Nanobody design against a Vibrionaceae GIY-YIG domain protein

The target was a GIY-YIG domain-containing protein from Vibrionaceae, possibly a single domain of a longer chain.

Target sequence: MLDKTANQCDWFVYLIRTKDAALYCGVTTDVDRRFNEHQENGTKTAKYLRGKQPLILAWYKRVGDKRLAMRLEYRIKRLKKTQKERLCCDEKYWLVFLSTTD

Starting nanobody: QVQLQESGGGLVQAGGSLRLSCAASGSTISNSRVTWYRQAPGKQREWVATMGTDGEIMYASSVEGRFTLSRDNAKNTVYLQMNSLKPEDTAVYYCNLLQSVKDYWGQGTQVTVSS

Computed backbone of the complex, before any changes:
Amino acid sequence: MLDKTANQCDWFVYLIRTKDAALYCGVTTDVDRRFNEHQENGTKTAKYLRGKQPLILAWYKRVGDKRLAMRLEYRIKRLKKTQKERLCCDEKYWLVFLSTTD
Amino acid sequence: QVQLQESGGGLVQAGGSLRLSCAASGSTISNSRVTWYRQAPGKQREWVATMGTDGEIMYASSVEGRFTLSRDNAKNTVYLQMNSLKPEDTAVYYCNLLQSVKDYWGQGTQVTVSS
């Protein structure tokens, strides 16, 4: 895997809503493919999401850089649910959050 | 360009019903994630319900059983049927369309539920 040079692929950070209304954060280069993998409830489904279908792709943002995407994932996973909900519906909150991530 | 127009809001007594519409132009609604949010005065915008591109529907626990999402592809419109309305449902309701990497928002429609 040579993805440390993958700055030529766009990276996305995303939030998935589970059947219990929880929000799960992940990163990917292909949001539709990754969401479909999670929805199928198979071997490619993240452990946290298994058995929590149906899922809905609640939110995603293009961030370009893999390292930035991983930093954002780390920070977003540590947010309270109300803060994750705010990311989904408050563009200014997202932009400030992004600007404070290196 | 994608534009969204919410409609169907108004004043209704508690226990009543309203049907909100989110009509889209410039894009096909069936290939988008459609979400309703609401915002009461002085409160944060709150998730209400989402229809995914695969047709899966999810509701916030505060509205489940009372609100129903549906879609009319021929009219390029999503509906939110709101039954058994309560004063705490009073808010401006916004439709959000998430398509690829872009969010689109309507102007909102006011729903006021009197006791």

The site of interest comprised the target's strand residues Arg17, Thr18 and Ile56 to Tyr60, with neighbouring loop and helix residues. Numbering runs sequentially along each chain and follows no antibody scheme. All structures were modelled, and every statement about binding is a prediction from those models, not a measurement. Each step edited the baseline, the best design up to that point.

Step 1. R33I+V101G replaced the binder's Arg33 in CDR1 with a branched hydrocarbon and removed the side chain of Val101 in CDR3. The starting nanobody had no dependable placement on the target, so neither had known contacts. The result was a predicted loss. The variant's placement was also uncertain, leaving no contacts to explain it.

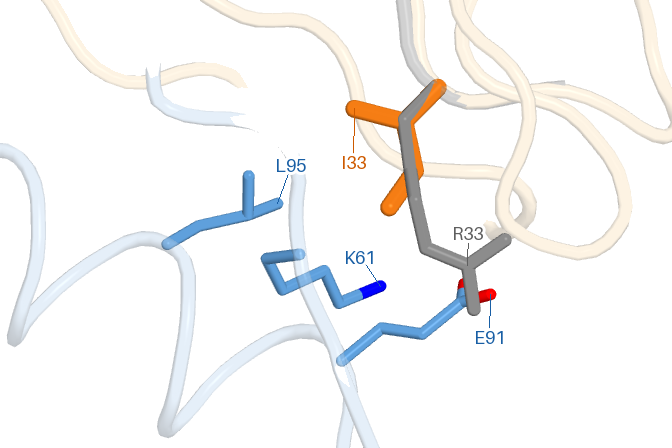
R33I near target Lys61, Glu91 and Leu95, with the old binder overlaid on the new pose; the old side chain is gray, the new one orange and the target's residues blue. Only one of the repeated predictions is pictured each time, with dashes for its possible hydrogen bonds; the description keeps to bonds found in a majority of the models.

Step 2. T53R+L98N put a long, positive side chain in CDR2 and a polar amide in CDR3. Neither Thr53 nor Leu98 had an established partner. The variant came out behind in the prediction. It found no reliable position, and the effects of the two edits could not be separated.

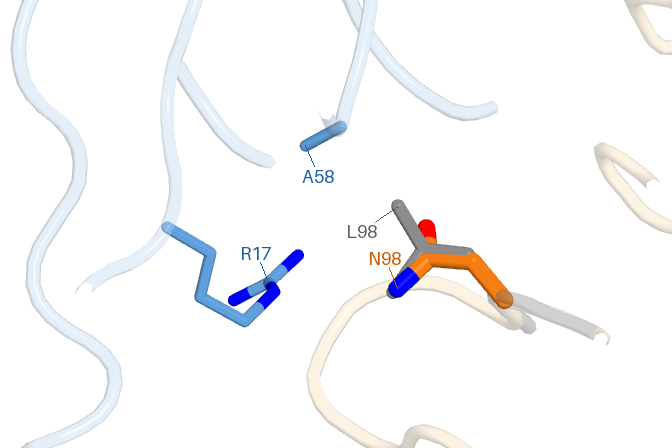
L98N with target Arg17 and Ala58.

Step 3. T50E+I57L added a negative charge to CDR2 and swapped an isoleucine for its isomer, both at positions with unknown contacts. Predicted binding was reduced. The model again left the docking unresolved, so no particular interaction could be blamed.

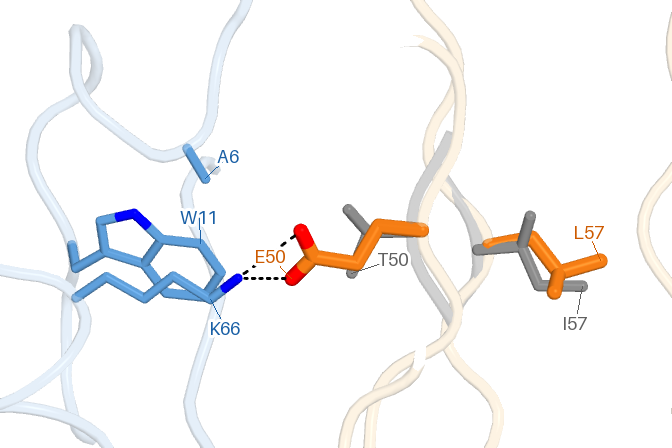
T50E+I57L with target Ala6, Trp11 and Lys66.

Step 4. G52L+I57L placed two leucines in CDR2, where Gly52 and Ile57 had no assigned contacts. This design was inferior by the score, and its placement stayed unsettled. Replacing glycine restricts the backbone, but nothing showed whether that was the cost here.

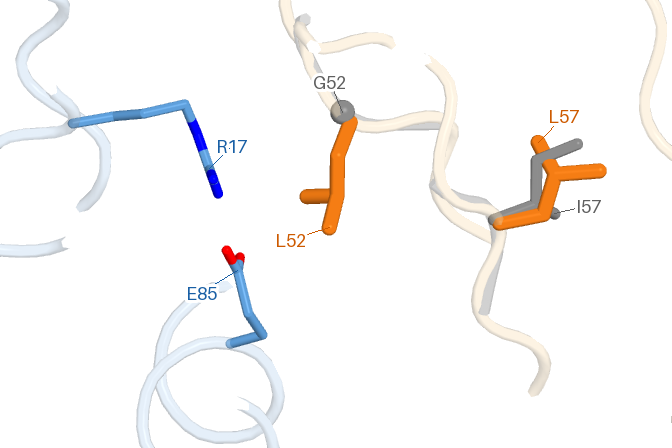
G52L+I57L with target Arg17 and Glu85.

Step 5. R33V+V101I exchanged the binder's Arg33 for a short hydrophobic residue and lengthened Val101 by one carbon. What the old residues touched was undetermined. A predicted loss followed, without a trustworthy interface to account for it. As in step 1, removal of the arginine was confounded with an edit at 101.

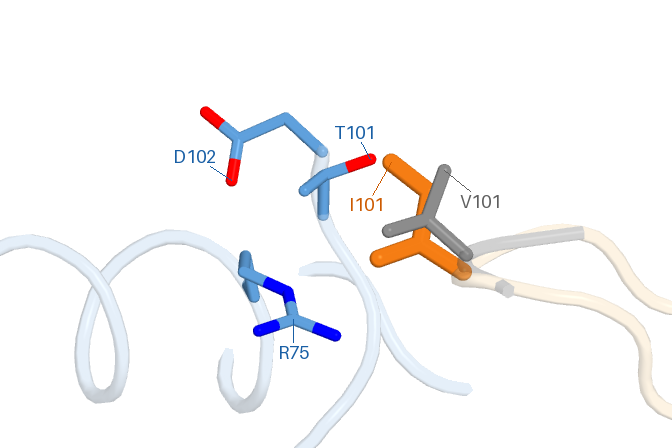
V101I with target Arg75, Thr101 and Asp102.

Step 6. L98I+S100R moved the branch point of Leu98 and gave Ser100 a long, charged replacement, both in a CDR3 with no defined partners. The pair came out behind in the prediction. No credible target contact could be assigned to the added charge.

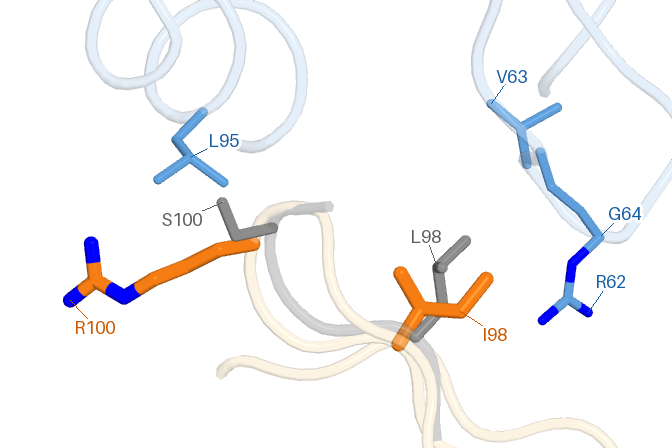
L98I+S100R with target Arg62, Val63, Gly64 and Leu95.

Step 7. G52A+D103N added a methyl group in CDR2 and neutralized an aspartate in CDR3 while keeping its shape. Contacts of Gly52 and Asp103 were unknown. Predicted binding was reduced, and the still uncertain docking offered no reason.

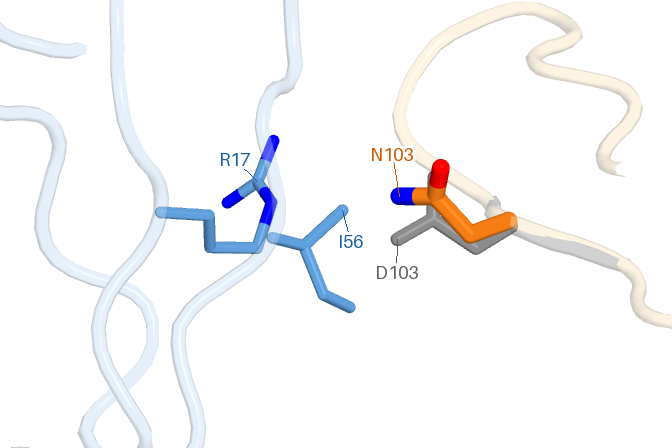
D103N with target Arg17 and Ile56.

Step 8. L98F+S100T brought an aromatic ring and an extra methyl group into CDR3, where neither Leu98 nor Ser100 had been located against the target. By the score, the variant was inferior. The extra hydrophobic surface produced no well-defined interface.

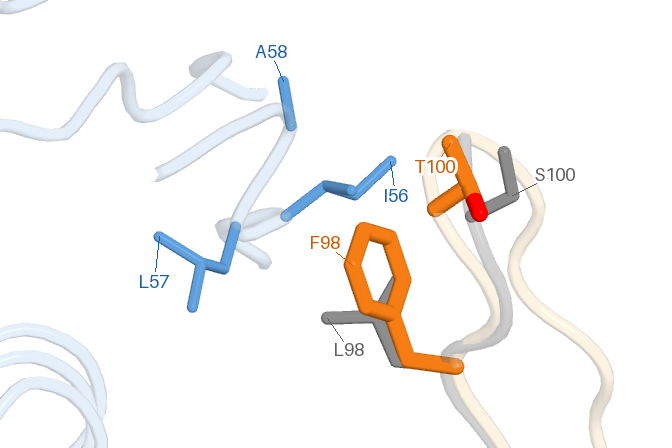
L98F+S100T with target Ile56, Leu57 and Ala58.

Step 9. L98I+S100G paired isoleucine at 98 with a flexible glycine at 100, again replacing residues without known partners. The outcome was a predicted loss, with the placement unresolved. Isoleucine had now fared poorly beside both a large and a minimal residue at 100, though it was never tested alone.

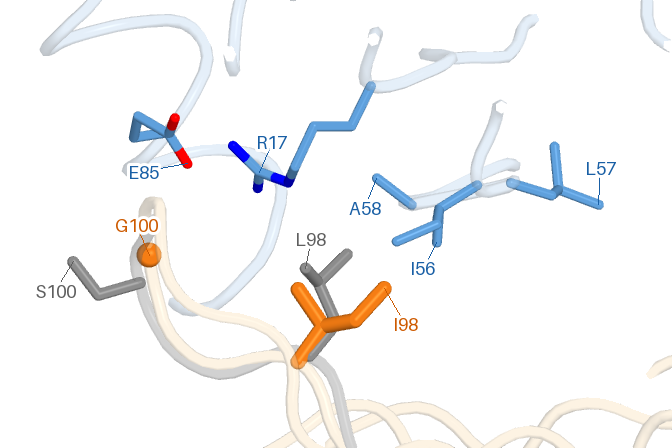
L98I+S100G with target Arg17, Ile56, Leu57, Ala58 and Glu85.

Step 10. L98N+V101G removed two hydrophobic side chains from CDR3, neither with an established contact. This gave a predicted gain and became the baseline. The nanobody now took a defined position, with Asn98 grazing target Tyr60 and Gly101 making a backbone hydrogen bond to the same tyrosine. Less bulk at 101 may have let the main chain approach. Each edit had appeared in an earlier losing pair, so either they worked together or their former partners, R33I and T53R, had masked a benefit.

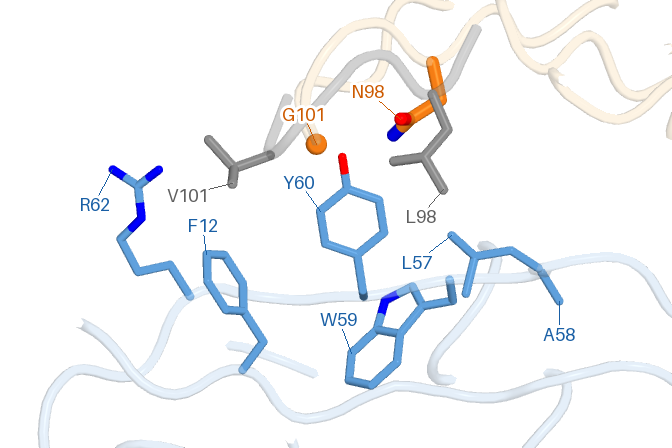
L98N+V101G with target Phe12, Leu57 to Tyr60 and Arg62.

Step 11. T53R+S100G enlarged Thr53, which had no persistent target contact, and trimmed Ser100, which brushed target Tyr60. Predicted binding was sharply reduced, and the defined placement disappeared. Such light contacts did not explain so large a drop. Both edits had also featured in earlier losses, but neither was isolated.

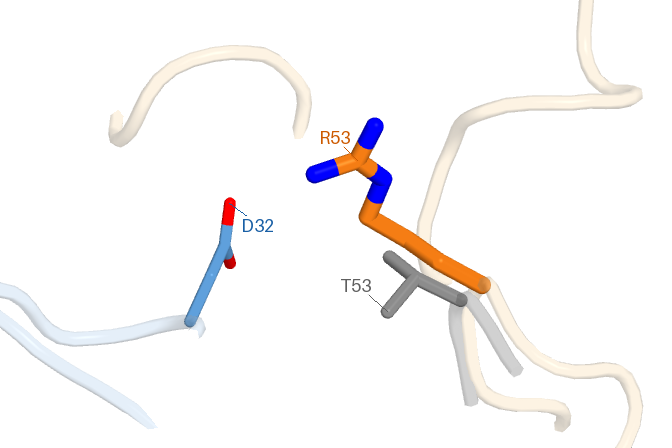
T53R with target Asp32.

Step 12. R33Q+I57F changed the binder's Arg33, which lay against target Leu57 and Ala58 and hydrogen-bonded to their backbone, and its Ile57, which lightly touched target Ile56. The variant came out far behind in the prediction and could not be placed reliably. Glutamine can donate hydrogen bonds but is shorter than arginine and may not have reached the strand. The bulkier phenylalanine could also have contributed.

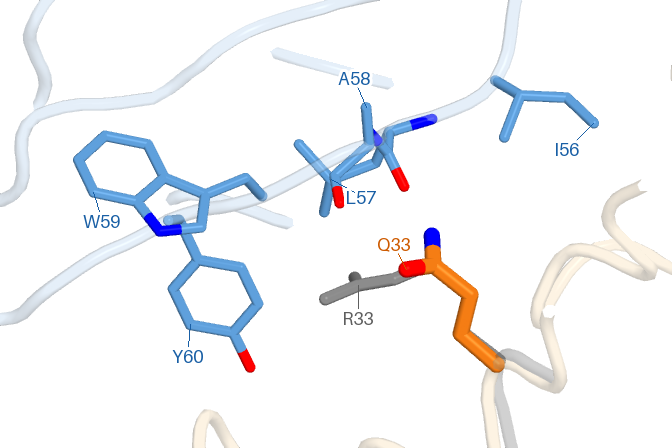
R33Q with target Ile56 to Tyr60.

Step 13. E56R+I57L reversed the charge of the binder's Glu56, which rested against target Pro54 and Ile56, and reshaped Ile57 at its marginal contact with target Ile56. A large predicted loss resulted, and the docking became uncertain. Glu56 had no salt bridge to lose, so a poorer fit of arginine was one plausible cause. I57L, however, had now been part of three losing pairs.

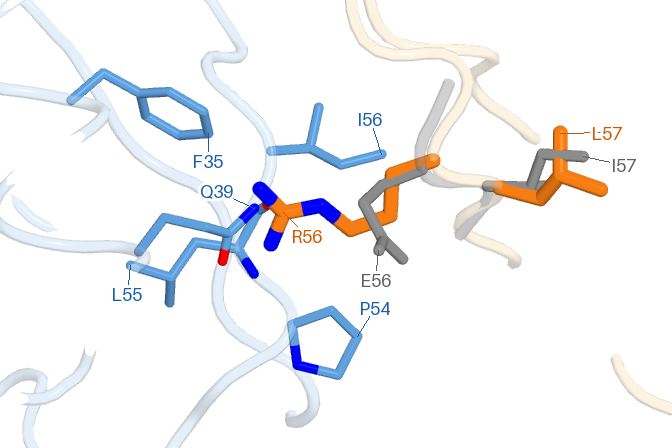
E56R+I57L with target Phe35, Gln39, Pro54, Leu55 and Ile56.

Step 14. T50V+D103P altered Thr50, which sat against target Ile56, and Asp103, which formed a salt bridge with target Lys61 while lying near the like-charged Glu91. The design was far inferior by the score, with no dependable interface. Valine kept threonine's shape but lacked its hydroxyl. Proline removed the charge and a backbone NH and may have distorted CDR3. Either edit could have been responsible.

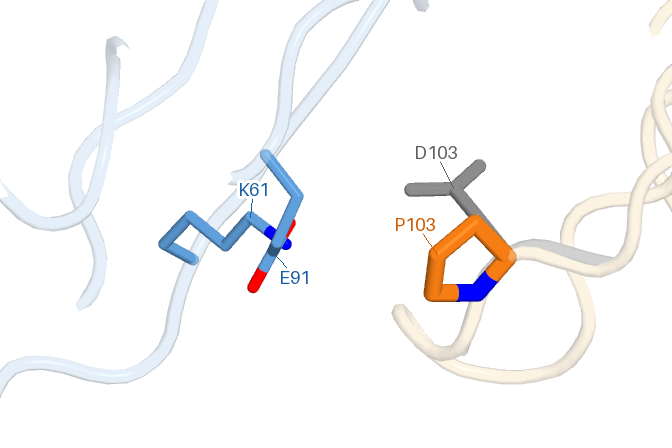
D103P with target Lys61 and Glu91.

Step 15. E56V+G101L put hydrophobic residues in place of Glu56, at target Pro54 and Ile56, and Gly101, whose backbone bonded to target Tyr60. Predicted binding was greatly reduced, and the nanobody lost its settled position. Leucine may have crowded the close approach to Tyr60, consistent with the unresolved docking seen with valine or isoleucine at 101. Shortening Glu56 may also have cost packing.

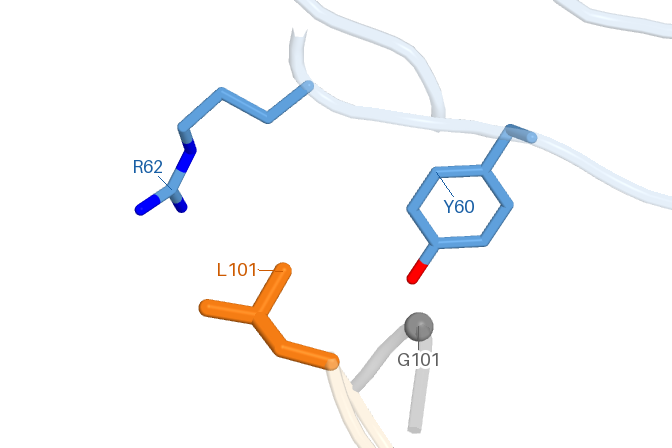
G101L with target Tyr60 and Arg62.

Step 16. S32A+R33I removed a hydroxyl from Ser32, which made no lasting target contact, and replaced Arg33 at target Leu57 and Ala58. This pair came out well behind in the prediction, its placement again uncertain. An isoleucine side chain cannot hydrogen-bond to the target's backbone, making R33I the likelier cause.

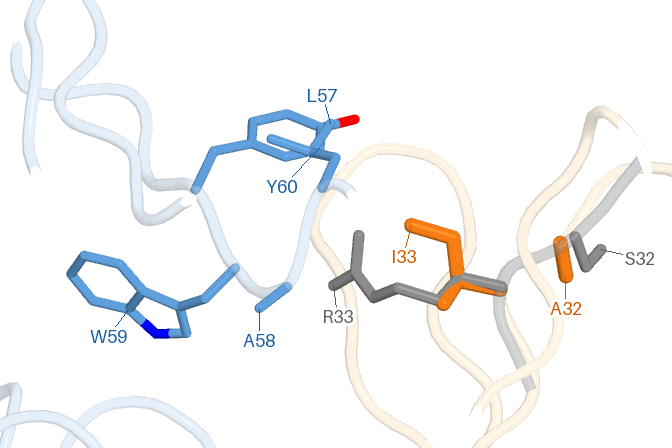
S32A+R33I with target Leu57 to Tyr60.

Step 17. R33W+S100V set an indole in place of Arg33, the partner of target Leu57 and Ala58, and a valine in place of Ser100, at the edge of target Tyr60. The predicted loss was large, and no reliable interface remained. Tryptophan offers surface and a hydrogen-bond donor, but its rigid ring probably could not reproduce arginine's flexible reach. The valine's share was unknown.

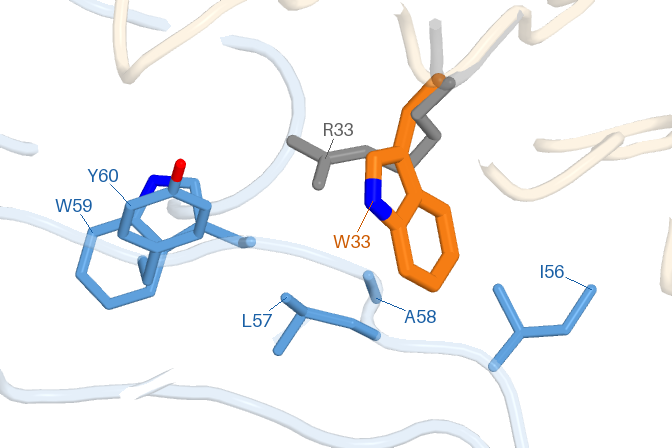
R33W with target Ile56 to Tyr60.

Step 18. G101A+D103S added a methyl group to Gly101, the backbone partner of target Tyr60, and removed the charge of Asp103, between target Lys61 and Glu91. Predicted binding was greatly improved, and both edits were carried forward. Ala101 kept the hydrogen bond and now also nestled against Tyr60, while Ser103 had no persistent target contact. Elsewhere, the binder's Gln44 gained contact with target Arg86, and its Met58 lost contact with target Lys19. Alanine plausibly added packing without leucine's bulk. Relief from Glu91 may have offset the lost salt bridge, although the losing pairs with asparagine or proline at 103 suggested that removing the charge was not enough. Neither edit could be credited alone.

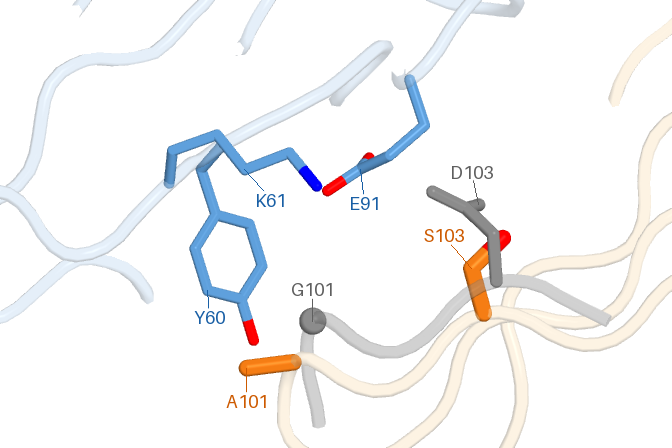
G101A+D103S with target Tyr60, Lys61 and Glu91.

The design from step 18 was the best overall, carrying L98N+V101A+D103S relative to the start. It came out far ahead of the starting nanobody in the prediction, and its interface was modelled with confidence.

Final nanobody: QVQLQESGGGLVQAGGSLRLSCAASGSTISNSRVTWYRQAPGKQREWVATMGTDGEIMYASSVEGRFTLSRDNAKNTVYLQMNSLKPEDTAVYYCNLNQSAKSYWGQGTQVTVSS

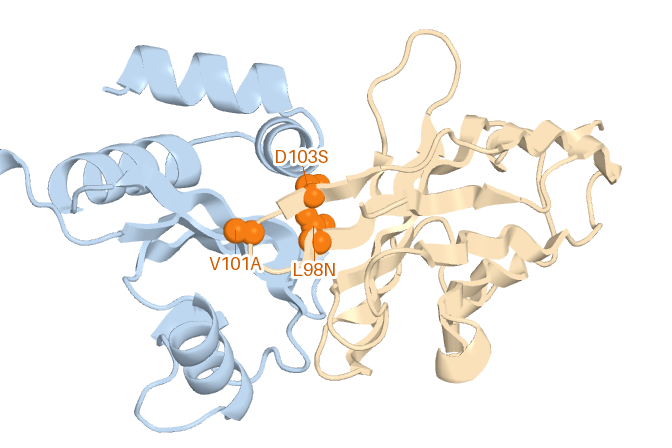
The whole final complex, with the target pale blue, the binder pale orange and the side chains that differ from the start as orange spheres.

The predictions favored a binder that engaged the target's Ile56 to Tyr60 strand through both hydrogen bonds and packing. At binder position 33 they favored arginine, a long, flexible donor that reached the backbone of target Leu57. At 101 they favored a small residue, with alanine both bonding to and touching target Tyr60. The best design also had small polar residues at 98 and 103 and needed no salt bridge to target Lys61.

CDR2 supplied much of the remaining modelled interface. Binder Thr50, Glu56 and the flexible, hydrophobic Met58 gathered around target Ile56, with Glu56 also meeting Pro54 and Met58 meeting Arg17, Thr18 and Leu55. Binder Asp54 provided a polar partner for target Gln39. In the framework, aromatic Tyr37 and Trp105 covered target Cys89, Trp47 lay against target Arg17, and Gln44 against target Arg86. Asp54, Met58 and these framework residues were never edited, so their importance was inferred from contacts alone.

The predictions argued against replacing binder Arg33, placing a bulky side chain at 101 or a proline at 103, and disturbing Thr50, Glu56 or Ile57. Because every edit was tested in a pair, these cautions were firmer for the combinations than for any single residue.